Engineer: The target is a Neisseria toxin-antitoxin system protein, with this sequence: MDSEAQRRHNRRIASIRTGKAWLMNDSKWQKIFDVVFAETGQQFAKAKMLGDERMYDMRLEIYSEDLRGYSDDWIAGPLKLSEIEYIETVLPPDVCAARLTQAIRERGQYEFEIKDQTLTIYGYL

The starting antibody Fv, numbered sequentially along its heavy (H:) and light (L:) chains, is: VH: QVQLQQSGGGSVKPGGSLKLSCSASGFNIKYSTMSWVRQTPEKRLEWVASMKLGGRTLYPDTVKGRFTISRDTVKNIVYLQMSSLRSEDTAMYYCVRTYRGDKYWGQGTTVTVSS VL: DVLLTQTPLSLPVSLGEQASISCRSSQSVVSYNGDTYLEWYLQKPGQSPKLLIYKVSNLASGVPDRFSGSGSGTDFTLKISRVEAEDLGIYYCFQGTPNSYTFGGGTKLEIK

Structure prediction before any mutation:
């Protein structure tokens, strides 16, 4: 049985979701992490979580199917992918934004932007 | 509510072994970083083991090879197996959950290593 | 591994006075993205440590604004603008990397 704290959290997340478009499932996160690593070598990002004012370091990788739906971070513990509002990552200076844009679009429908060598990928809008 | 209930402490002689347990409720230990942190009689805090997502384990050099963190994800229990114990391992041992930057501490379990 | 050195080890104060605690790291604790993962904890008698400040200067939820953190590189400071009785206990600085965690040696804040 879920704890009262977990149930309260789940209700809060559900409330936030009613005001937003939910853009990403776990499979889409996995695919775009793979694209970003393949094109840039970048393994790290900052994540903004729904209903949380803090930004968390995260790794751009997902563990096996038994652990699906979570990503590790720097020191803060695992982050649930379905609760990521957006991630930001700084691109290496030699990464061409136009090429990265094309690579992402070839892998699926994603909401993202690249500004000032920073890639932002939206889980919710 | 998140709870960490610890057990398994006690007194042993140098060279002895103990296994500490940390029973978790209100969350699944598989999806949290679980750690052991000890507080010496001098009130120093020392990290001694972590288990991260995917079962990866980490230890400081002071206990590497002597301490082993493990878990039972069915029973939702984290363990610390301590071997080759020394007097400097005497401490209060805390089980700690890290989730989204927040740390949740168990009540502590005393380990005393003395002749 | 990073070593954290706290000074002073004991800090006697009168209620209402300012307190200042220093934490120095043996090497930079700045992450790949420019964040510094340095935290401050307070352990009151009979309790587990509680988070006060994360990422150098951000107050944890419910922490009064008389607490502040600052610093960069290897030198970090916790300040309490006006010490109250509930602020007494042992303060620890802390840093984490993906591979290790380190606590400072602790600073006991006590009444003069």
């Amino acid at each position: 049985m879920d704890s009262e704290a977990q149930r309260r959290h789940n209700r809060r997340i559900a409330s936030i979701r009613t005001g937003k478009a939910w853009l990403m499932n776990d499979s889409k996160w996995q695919k775009i992490f793979d694209v970003v690593f393949a094109e840039t070598g970048q393994q790290f990002a900052k994540a903004k979580m729904l209903g949380d004012e803090r930004m968390y370091d995260m790794r751009l990788e997902i563990y096996s199917e038994d652990l699906r739906g979570y990503s590790d971070d720097w020191i803060a513990g695992p982050l649930k992918l379905s609760e990521i509002e957006y991630i930001e990552t700084v691109l290496p200076p030699d990464v061409c934004a136009a090429r990265l844009t094309q690579a992402i679009r070839e892998r699926g429908q994603y909401e993202f932007e690249i500004k000032d060598q920073t890639l932002t990928i939206y889980g919710y809008l | 509510q998140v709870q960490l209930q610890q057990s398994g402490g006690g007194s042993v002689k140098p060279g002895g072994s103990l296994k500490l347990s940390c029973s978790a409720s209100g969350f699944n230990i598989k999806y949290s970083t679980m750690s052991w942190v000890r507080q010496t009689p001098e009130k120093r805090l020392e990290w001694v083991a972590s288990m991260k997502l995917g079962g990866r384990t980490l230890y400081p050099d002071t206990v590497k090879g002597r301490f082993t963190i493990s878990r039972d994800t069915v029973k939702n229990i984290v363990y610390l197996q301590m071997s080759s114990l020394r007097s400097e391992d005497t401490a209060m041992y805390y089980c700690v959950r890290t989730y989204r930057g927040d740390k949740y501490w168990g009540q502590g379990t005393t380990v005393t290593v003395s002749s | 591994d990073v070593l954290l050195t706290q000074t002073p080890l004991s800090l006697p104060v009168s209620l209402g006075e300012q307190a200042s605690i220093s934490c120095r790291s043996s090497q930079s604790v700045v992450s790949y993205n420019g964040d510094t993962y340095l935290e401050w904890y307070l352990q009151k008698p009979g309790q587990s440590p509680k988070l006060l400040i994360y990422k150098v200067s951000n107050l944890a939820s419910g922490v009064p604004d008389r607490f502040s953190g600052s610093g960069s590189g290897t030198d970090f400071t916790l300040k309490i603008s006006r010490v109250e009785a509930e602020d007494l206990g042992i303060y620890y600085c802390f840093q984490g990397t993906p591979n290790s965690y380190t606590f400072g040696g602790g600073t006991k804040l006590e009444i003069k």

Analyst: Every structure and outcome here is a computed prediction, not a measurement.

Engineer: The first step is L:Tyr101Leu, where the CDR-L3 tyrosine rests against the target's Ile75. What happens?

Analyst: It ranks far worse, and the model cannot place the antibody reliably. Leucine is hydrophobic too, so the ring's shape or hydroxyl probably matters.

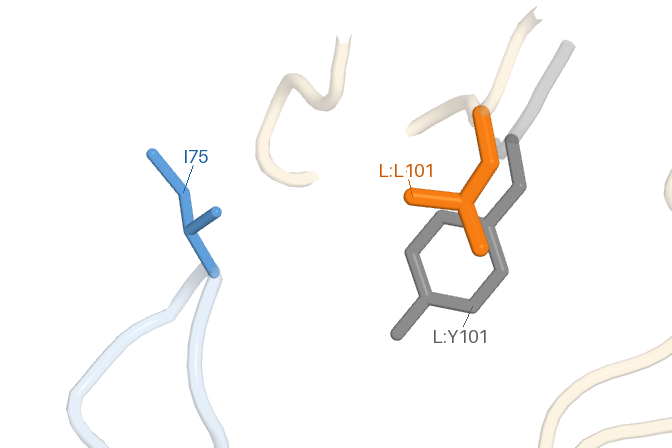
L:Tyr101Leu beside Ile75, with the old side chain gray, the new one orange and target residues blue. Throughout, dashed lines are the polar contacts of just the one model drawn; the text follows the consensus of the predictions, so the two can differ.

Engineer: Back on the starting design, what about H:Ser32Ile? That serine only grazes Pro78.

Analyst: Far worse as well, with no dependable docking. A bulkier, branched side chain may not fit at this spot in CDR-H1.

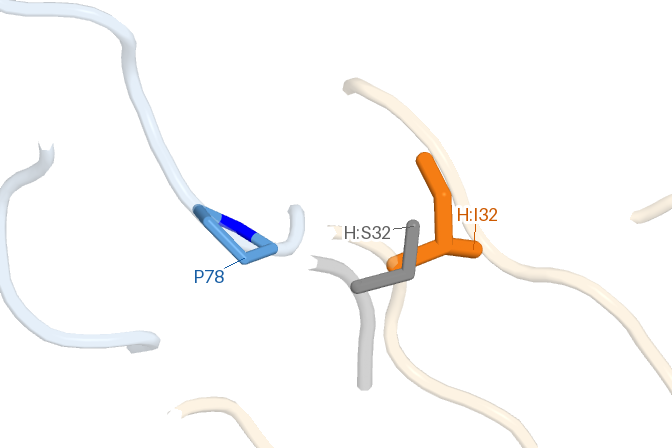
H:Ser32Ile near the target's Pro78.

Engineer: Next come H:Lys52Arg, H:Arg100Tyr and L:Ala60Asp. H:Lys52 hydrogen-bonds to the Trp74 backbone. H:Arg100 lies against Met49 and Tyr56, has backbone bonds with Arg54, Tyr56 and Ala76, and pairs with Glu83. L:Ala60 has no stable contact.

Analyst: This ranks better and becomes the working design. H:Arg52 forms a salt bridge with Asp72 and leans on Trp74, despite nearby Arg59. H:Tyr100 sits against Met49 and Leu79, pairs backbones with Ala76 and Pro78, and hydrogen-bonds to Glu83 and the Lys80 backbone. L:Asp60 stays out of contact. The heavy-chain mutations look responsible, but their shares can't be separated.

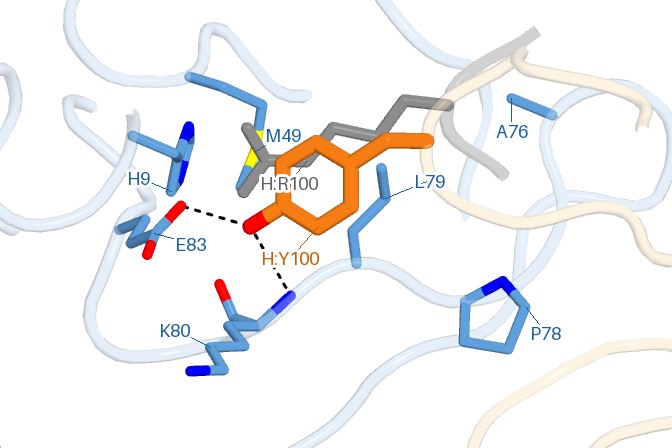
H:Arg100Tyr among the target's Met49, Ala76, Pro78, Leu79, Lys80 and Glu83.

Engineer: And H:Gly101Phe, in CDR-H3? The glycine bonds backbone to backbone with Ala76.

Analyst: The result ranks far worse. The ring reaches Tyr56, but the Ala76 bond disappears, as do the bonds from H:Tyr100 to Pro78 and Lys80. Lacking a side chain probably lets the loop lie close to the target.

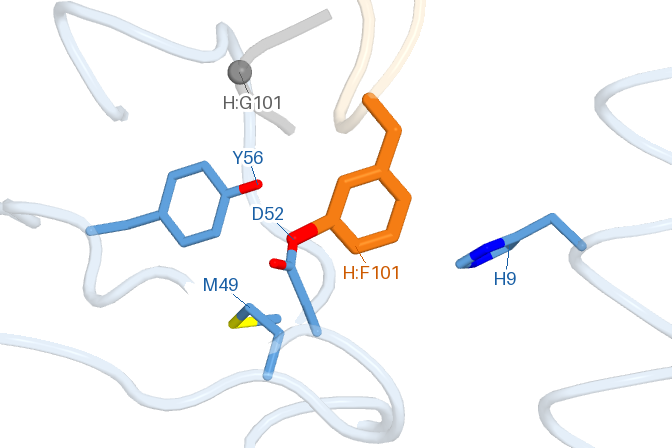
H:Gly101Phe near Met49 and Tyr56, with the old binder overlaid on the new pose.

Engineer: Take H:Thr98Ser, H:Tyr100Ile and L:Tyr37Leu together. H:Thr98 touches Ala76, H:Tyr100 has the contacts you describe, and L:Tyr37 meets Ile75 and hydrogen-bonds to Asp57.

Analyst: They rank worse than the working design. H:Ser98 only skims its neighbors. H:Ile100 and L:Leu37 preserve the packing but lose the hydrogen bonds to Lys80, Glu83 and Asp57. Nonpolar contact alone seems a poor substitute, though no mutation is isolated.

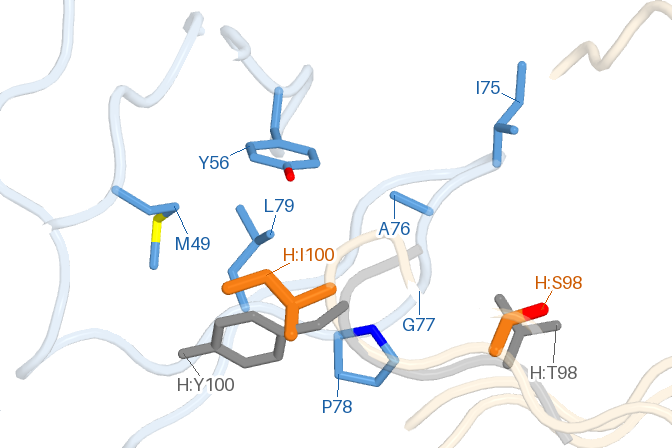
H:Tyr100Ile and H:Thr98Ser beside the target's Met49 and the stretch from Ile75 to Leu79.

Engineer: What does the charge reversal L:Glu39Arg do? The glutamate hardly reaches Ile75.

Analyst: It ranks worse. Arginine makes equally little contact, while H:Thr98 loses Ala76 and H:Leu53 loses Ser71. The direct contacts don't explain this, though a positive charge may be unwelcome near the target's Arg54.

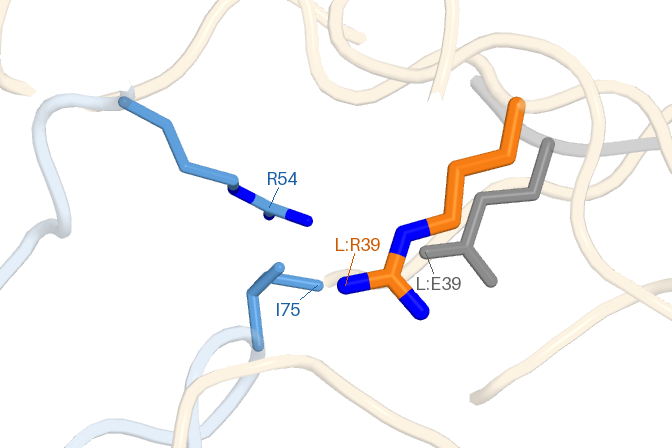
L:Glu39Arg with the target's Arg54 and Ile75.

Engineer: Now H:Leu53Phe, L:Tyr32Leu and L:Tyr54Trp. H:Leu53 nestles among Tyr63, Tyr70, Ser71, Asp72 and Pro78, L:Tyr32 lies on Phe44, and L:Tyr54 on Arg54.

Analyst: That combination ranks far worse, and no trustworthy complex emerges. Phenylalanine could crowd the leucine's niche, but either light-chain mutation could also be responsible.

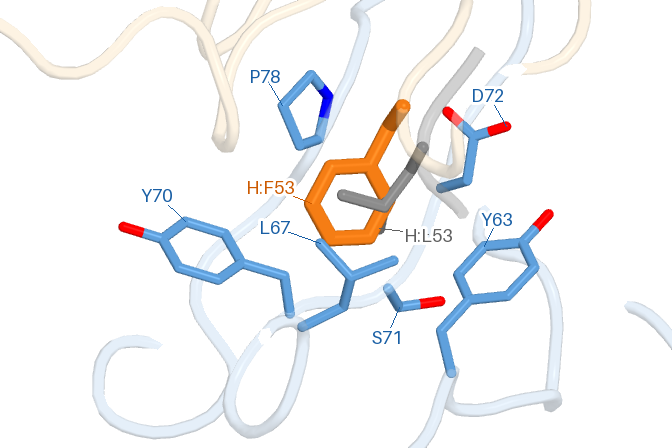
H:Leu53Phe amid Tyr63, Leu67, Tyr70, Ser71, Asp72 and Pro78.

Engineer: How about H:Lys30Met, H:Thr98Tyr and H:Tyr100Asn? The lysine pairs with Asp66 and touches Leu67, the threonine meets Ala76, and the tyrosine spans Leu79 and Glu83.

Analyst: Again the ranking is far worse and the placement uncertain. A ring at H:98 may be too large, and asparagine too short to do the tyrosine's job, but this step can't distinguish the causes.

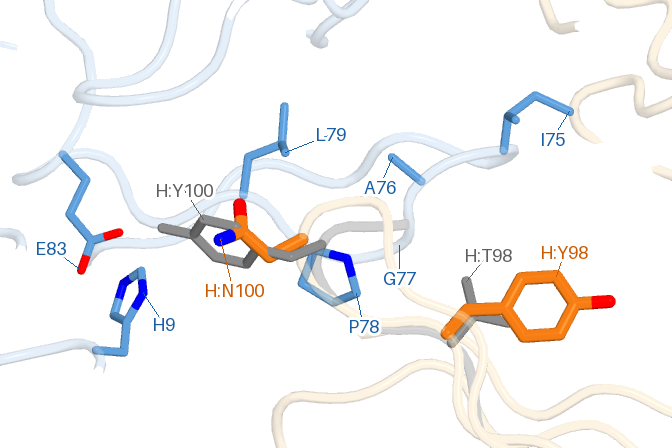
H:Tyr100Asn and H:Thr98Tyr near Ala76, Pro78, Leu79 and Glu83.

Engineer: Suppose we take H:Tyr99Phe, H:Tyr100Phe and L:Thr97Ser. H:Tyr99 rests on Tyr70 and Pro78, H:Tyr100 bonds to Lys80 and Glu83, and L:Thr97 brushes Trp74.

Analyst: Small as these mutations are, they rank far worse, and the antibody docks differently. H:Phe99 has no lasting contact, H:Phe100 moves to Tyr63, Leu67, Ser71 and Asp72, and L:Ser97 skims Arg54 and Ile75. The H:Tyr100 hydroxyl may help fix the loop's position, although it isn't removed alone.

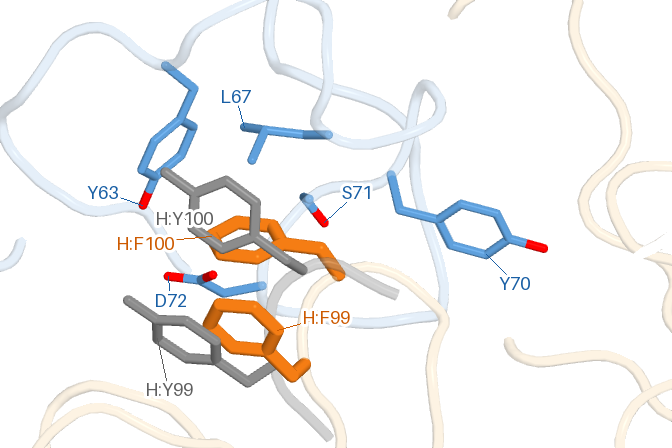
H:Tyr100Phe and H:Tyr99Phe near Tyr63, Leu67 and Tyr70, with the old binder overlaid on the new pose.

Engineer: Then H:Gly54Gln, H:Thr98Trp and L:Tyr32Leu? The glycine grazes Leu67, the threonine sits on Ala76, and the tyrosine on Phe44.

Analyst: These rank far worse, without a credible binding arrangement. Crowding at H:98 and loss of the L:32 ring are both recurring suspects, and replacing glycine could strain CDR-H2.

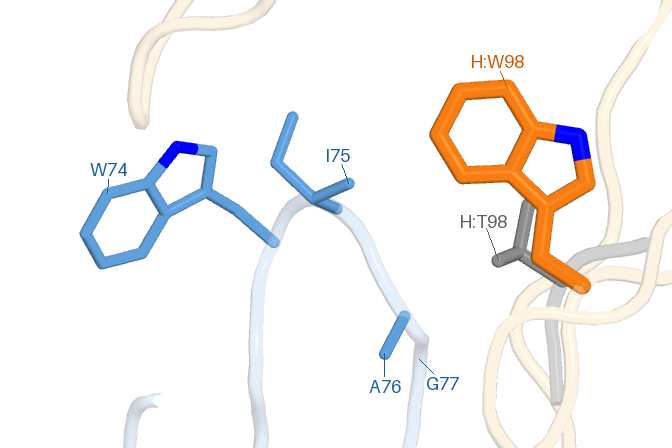
H:Thr98Trp beside Trp74, Ile75, Ala76 and Gly77.

Engineer: What about H:Tyr99Trp alone? The tyrosine lies against Tyr70 and Pro78.

Analyst: It ranks better, so the working design takes it up. Tryptophan contacts a different patch, Ala5, Gln6 and His9 on the target's N-terminal helix. L:Gly96 also gains a backbone bond to Trp74, while H:Tyr100 gives up Met49 and its Pro78 bond. The larger ring's reach to the helix probably outweighs those losses.

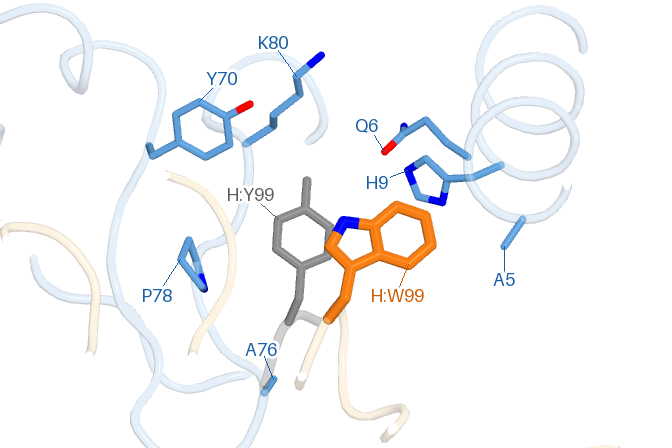
H:Tyr99Trp with Ala5, Gln6, His9, Tyr70 and Pro78.

Engineer: And H:Trp99Phe, putting a smaller ring where tryptophan meets that helix?

Analyst: The design ranks worse. Phenylalanine leaves the helix and only brushes Tyr70, Ala76 and Pro78, and H:Tyr100 trades His9 for Met49. Being aromatic is apparently not enough, as both smaller rings miss the helix.

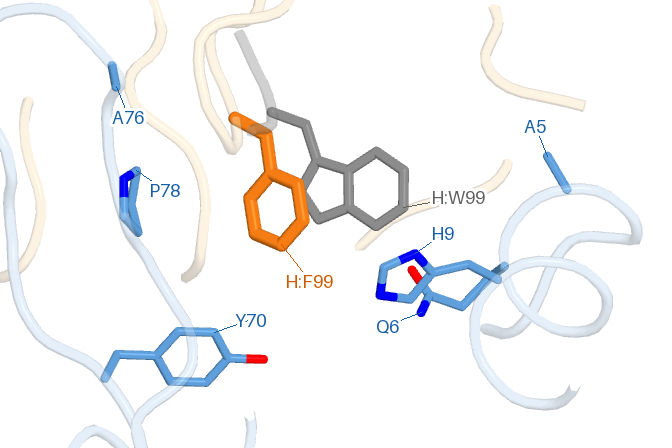
H:Trp99Phe with Ala5, Gln6, His9, Tyr70, Ala76 and Pro78.

Engineer: Consider H:Tyr31His, H:Arg97Ile and L:Tyr32Asp. H:Tyr31 covers Leu67 and Tyr70 and bonds to the Asp66 backbone, H:Arg97 just reaches Gln6, and L:Tyr32 touches Phe44 and Trp74.

Analyst: Together they rank worse. H:His31 keeps only Tyr70, and the other new residues make no consistent contact. CDR-H3 also loses contacts with His9, Ala76 and Leu79. Lost aromatic packing is a plausible cause, but can't be assigned to one site.

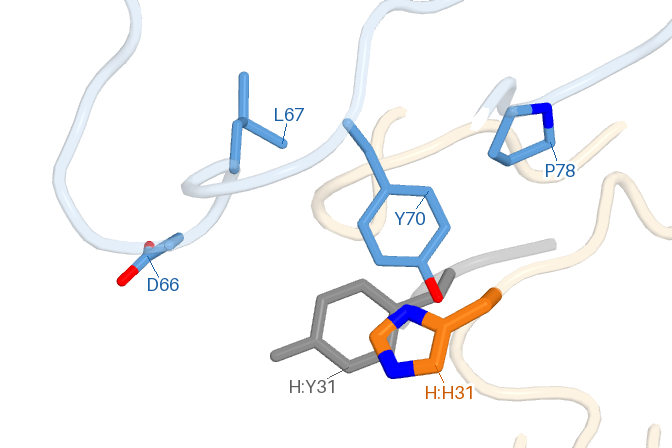
H:Tyr31His beside Asp66, Leu67, Tyr70 and Pro78.

Engineer: Next are H:Lys30Ile, L:Asn33Gln and L:Thr36Asp. H:Lys30 pairs with Asp66 and touches Leu67, L:Asn33 lies on Lys46 and bonds to Asp57, and L:Thr36 has no regular partner.

Analyst: This set ranks better and is carried forward. H:Ile30 gives up the salt bridge and scarcely meets Leu67, and L:Asp36 has no partner either. L:Gln33 settles against Thr89 and Val90, hydrogen-bonding to the threonine and the valine's backbone. Next door, L:Tyr32 gains backbone bonds with Phe44 and Lys46. Glutamine's extra length may let CDR-L1 engage more of these strands, though it isn't tested alone.

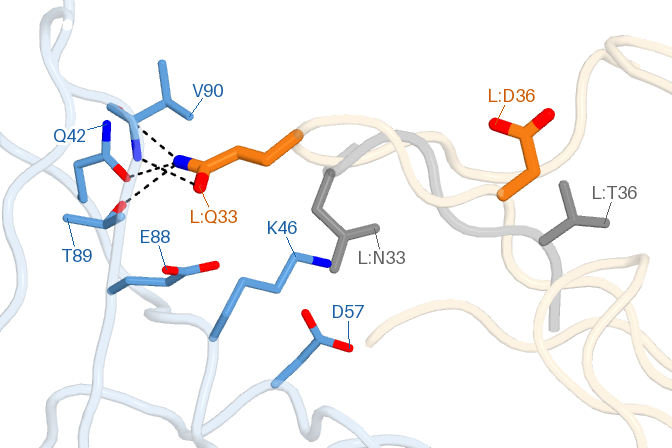
L:Asn33Gln and L:Thr36Asp near Lys46, Asp57, Thr89 and Val90.

Engineer: What of H:Arg52Tyr? The arginine pairs with Asp72 and leans on Trp74.

Analyst: It ranks worse. Tyrosine makes only glancing contact with both, and L:Tyr32 loses its bonds to Phe44 and Lys46. A neutral ring cannot supply the salt bridge, which likely explains the drop.

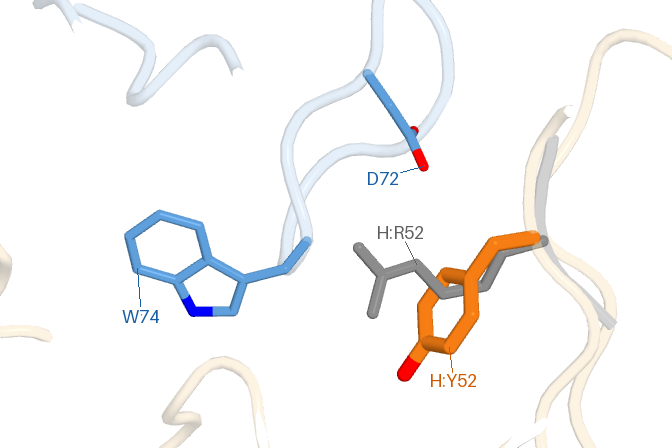
H:Arg52Tyr beside Asp72 and Trp74.

Engineer: Which design is best overall?

Analyst: The working design, which ranks far better than the start and has a confidently predicted interface. It carries H:Lys30Ile, H:Lys52Arg, H:Tyr99Trp, H:Arg100Tyr, L:Asn33Gln, L:Thr36Asp and L:Ala60Asp.

Its sequence is: VH: QVQLQQSGGGSVKPGGSLKLSCSASGFNIIYSTMSWVRQTPEKRLEWVASMRLGGRTLYPDTVKGRFTISRDTVKNIVYLQMSSLRSEDTAMYYCVRTWYGDKYWGQGTTVTVSS VL: DVLLTQTPLSLPVSLGEQASISCRSSQSVVSYQGDDYLEWYLQKPGQSPKLLIYKVSNLDSGVPDRFSGSGSGTDFTLKISRVEAEDLGIYYCFQGTPNSYTFGGGTKLEIK

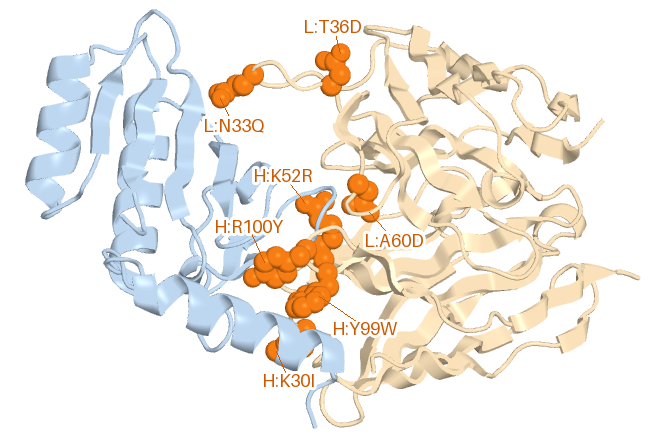
The whole final complex, with the target pale blue, the binder pale orange and side chains that differ from the start as orange spheres.

Engineer: So what does this target want from a binder?

Analyst: The predictions favor a CDR-H3 lying close along Ala76, with a compact threonine at H:98 and glycine at H:101. Between them, tryptophan at H:99 reaches Gln6 and His9, and tyrosine at H:100 combines packing on Leu79 with hydrogen bonds to Lys80 and Glu83. Nearby, they favor arginine at H:52 for Asp72, with H:Tyr31 and H:Leu53 covering Leu67 and Tyr70.

On the light chain, they favor tyrosines at L:32, L:37 and L:101 around Phe44, Asp57, Trp74 and Ile75, and glutamine at L:33 for Thr89 and Val90. Glutamate suits L:39, which pairs with Arg54 in the final model.

The clearest things to avoid, from single mutations, are bulk at H:32 or H:101, leucine at L:101, phenylalanine at H:99, tyrosine at H:52 and arginine at L:39. Large rings at H:98 and loss of the H:100 hydroxyl also look unfavorable, though that evidence comes only from combined mutations.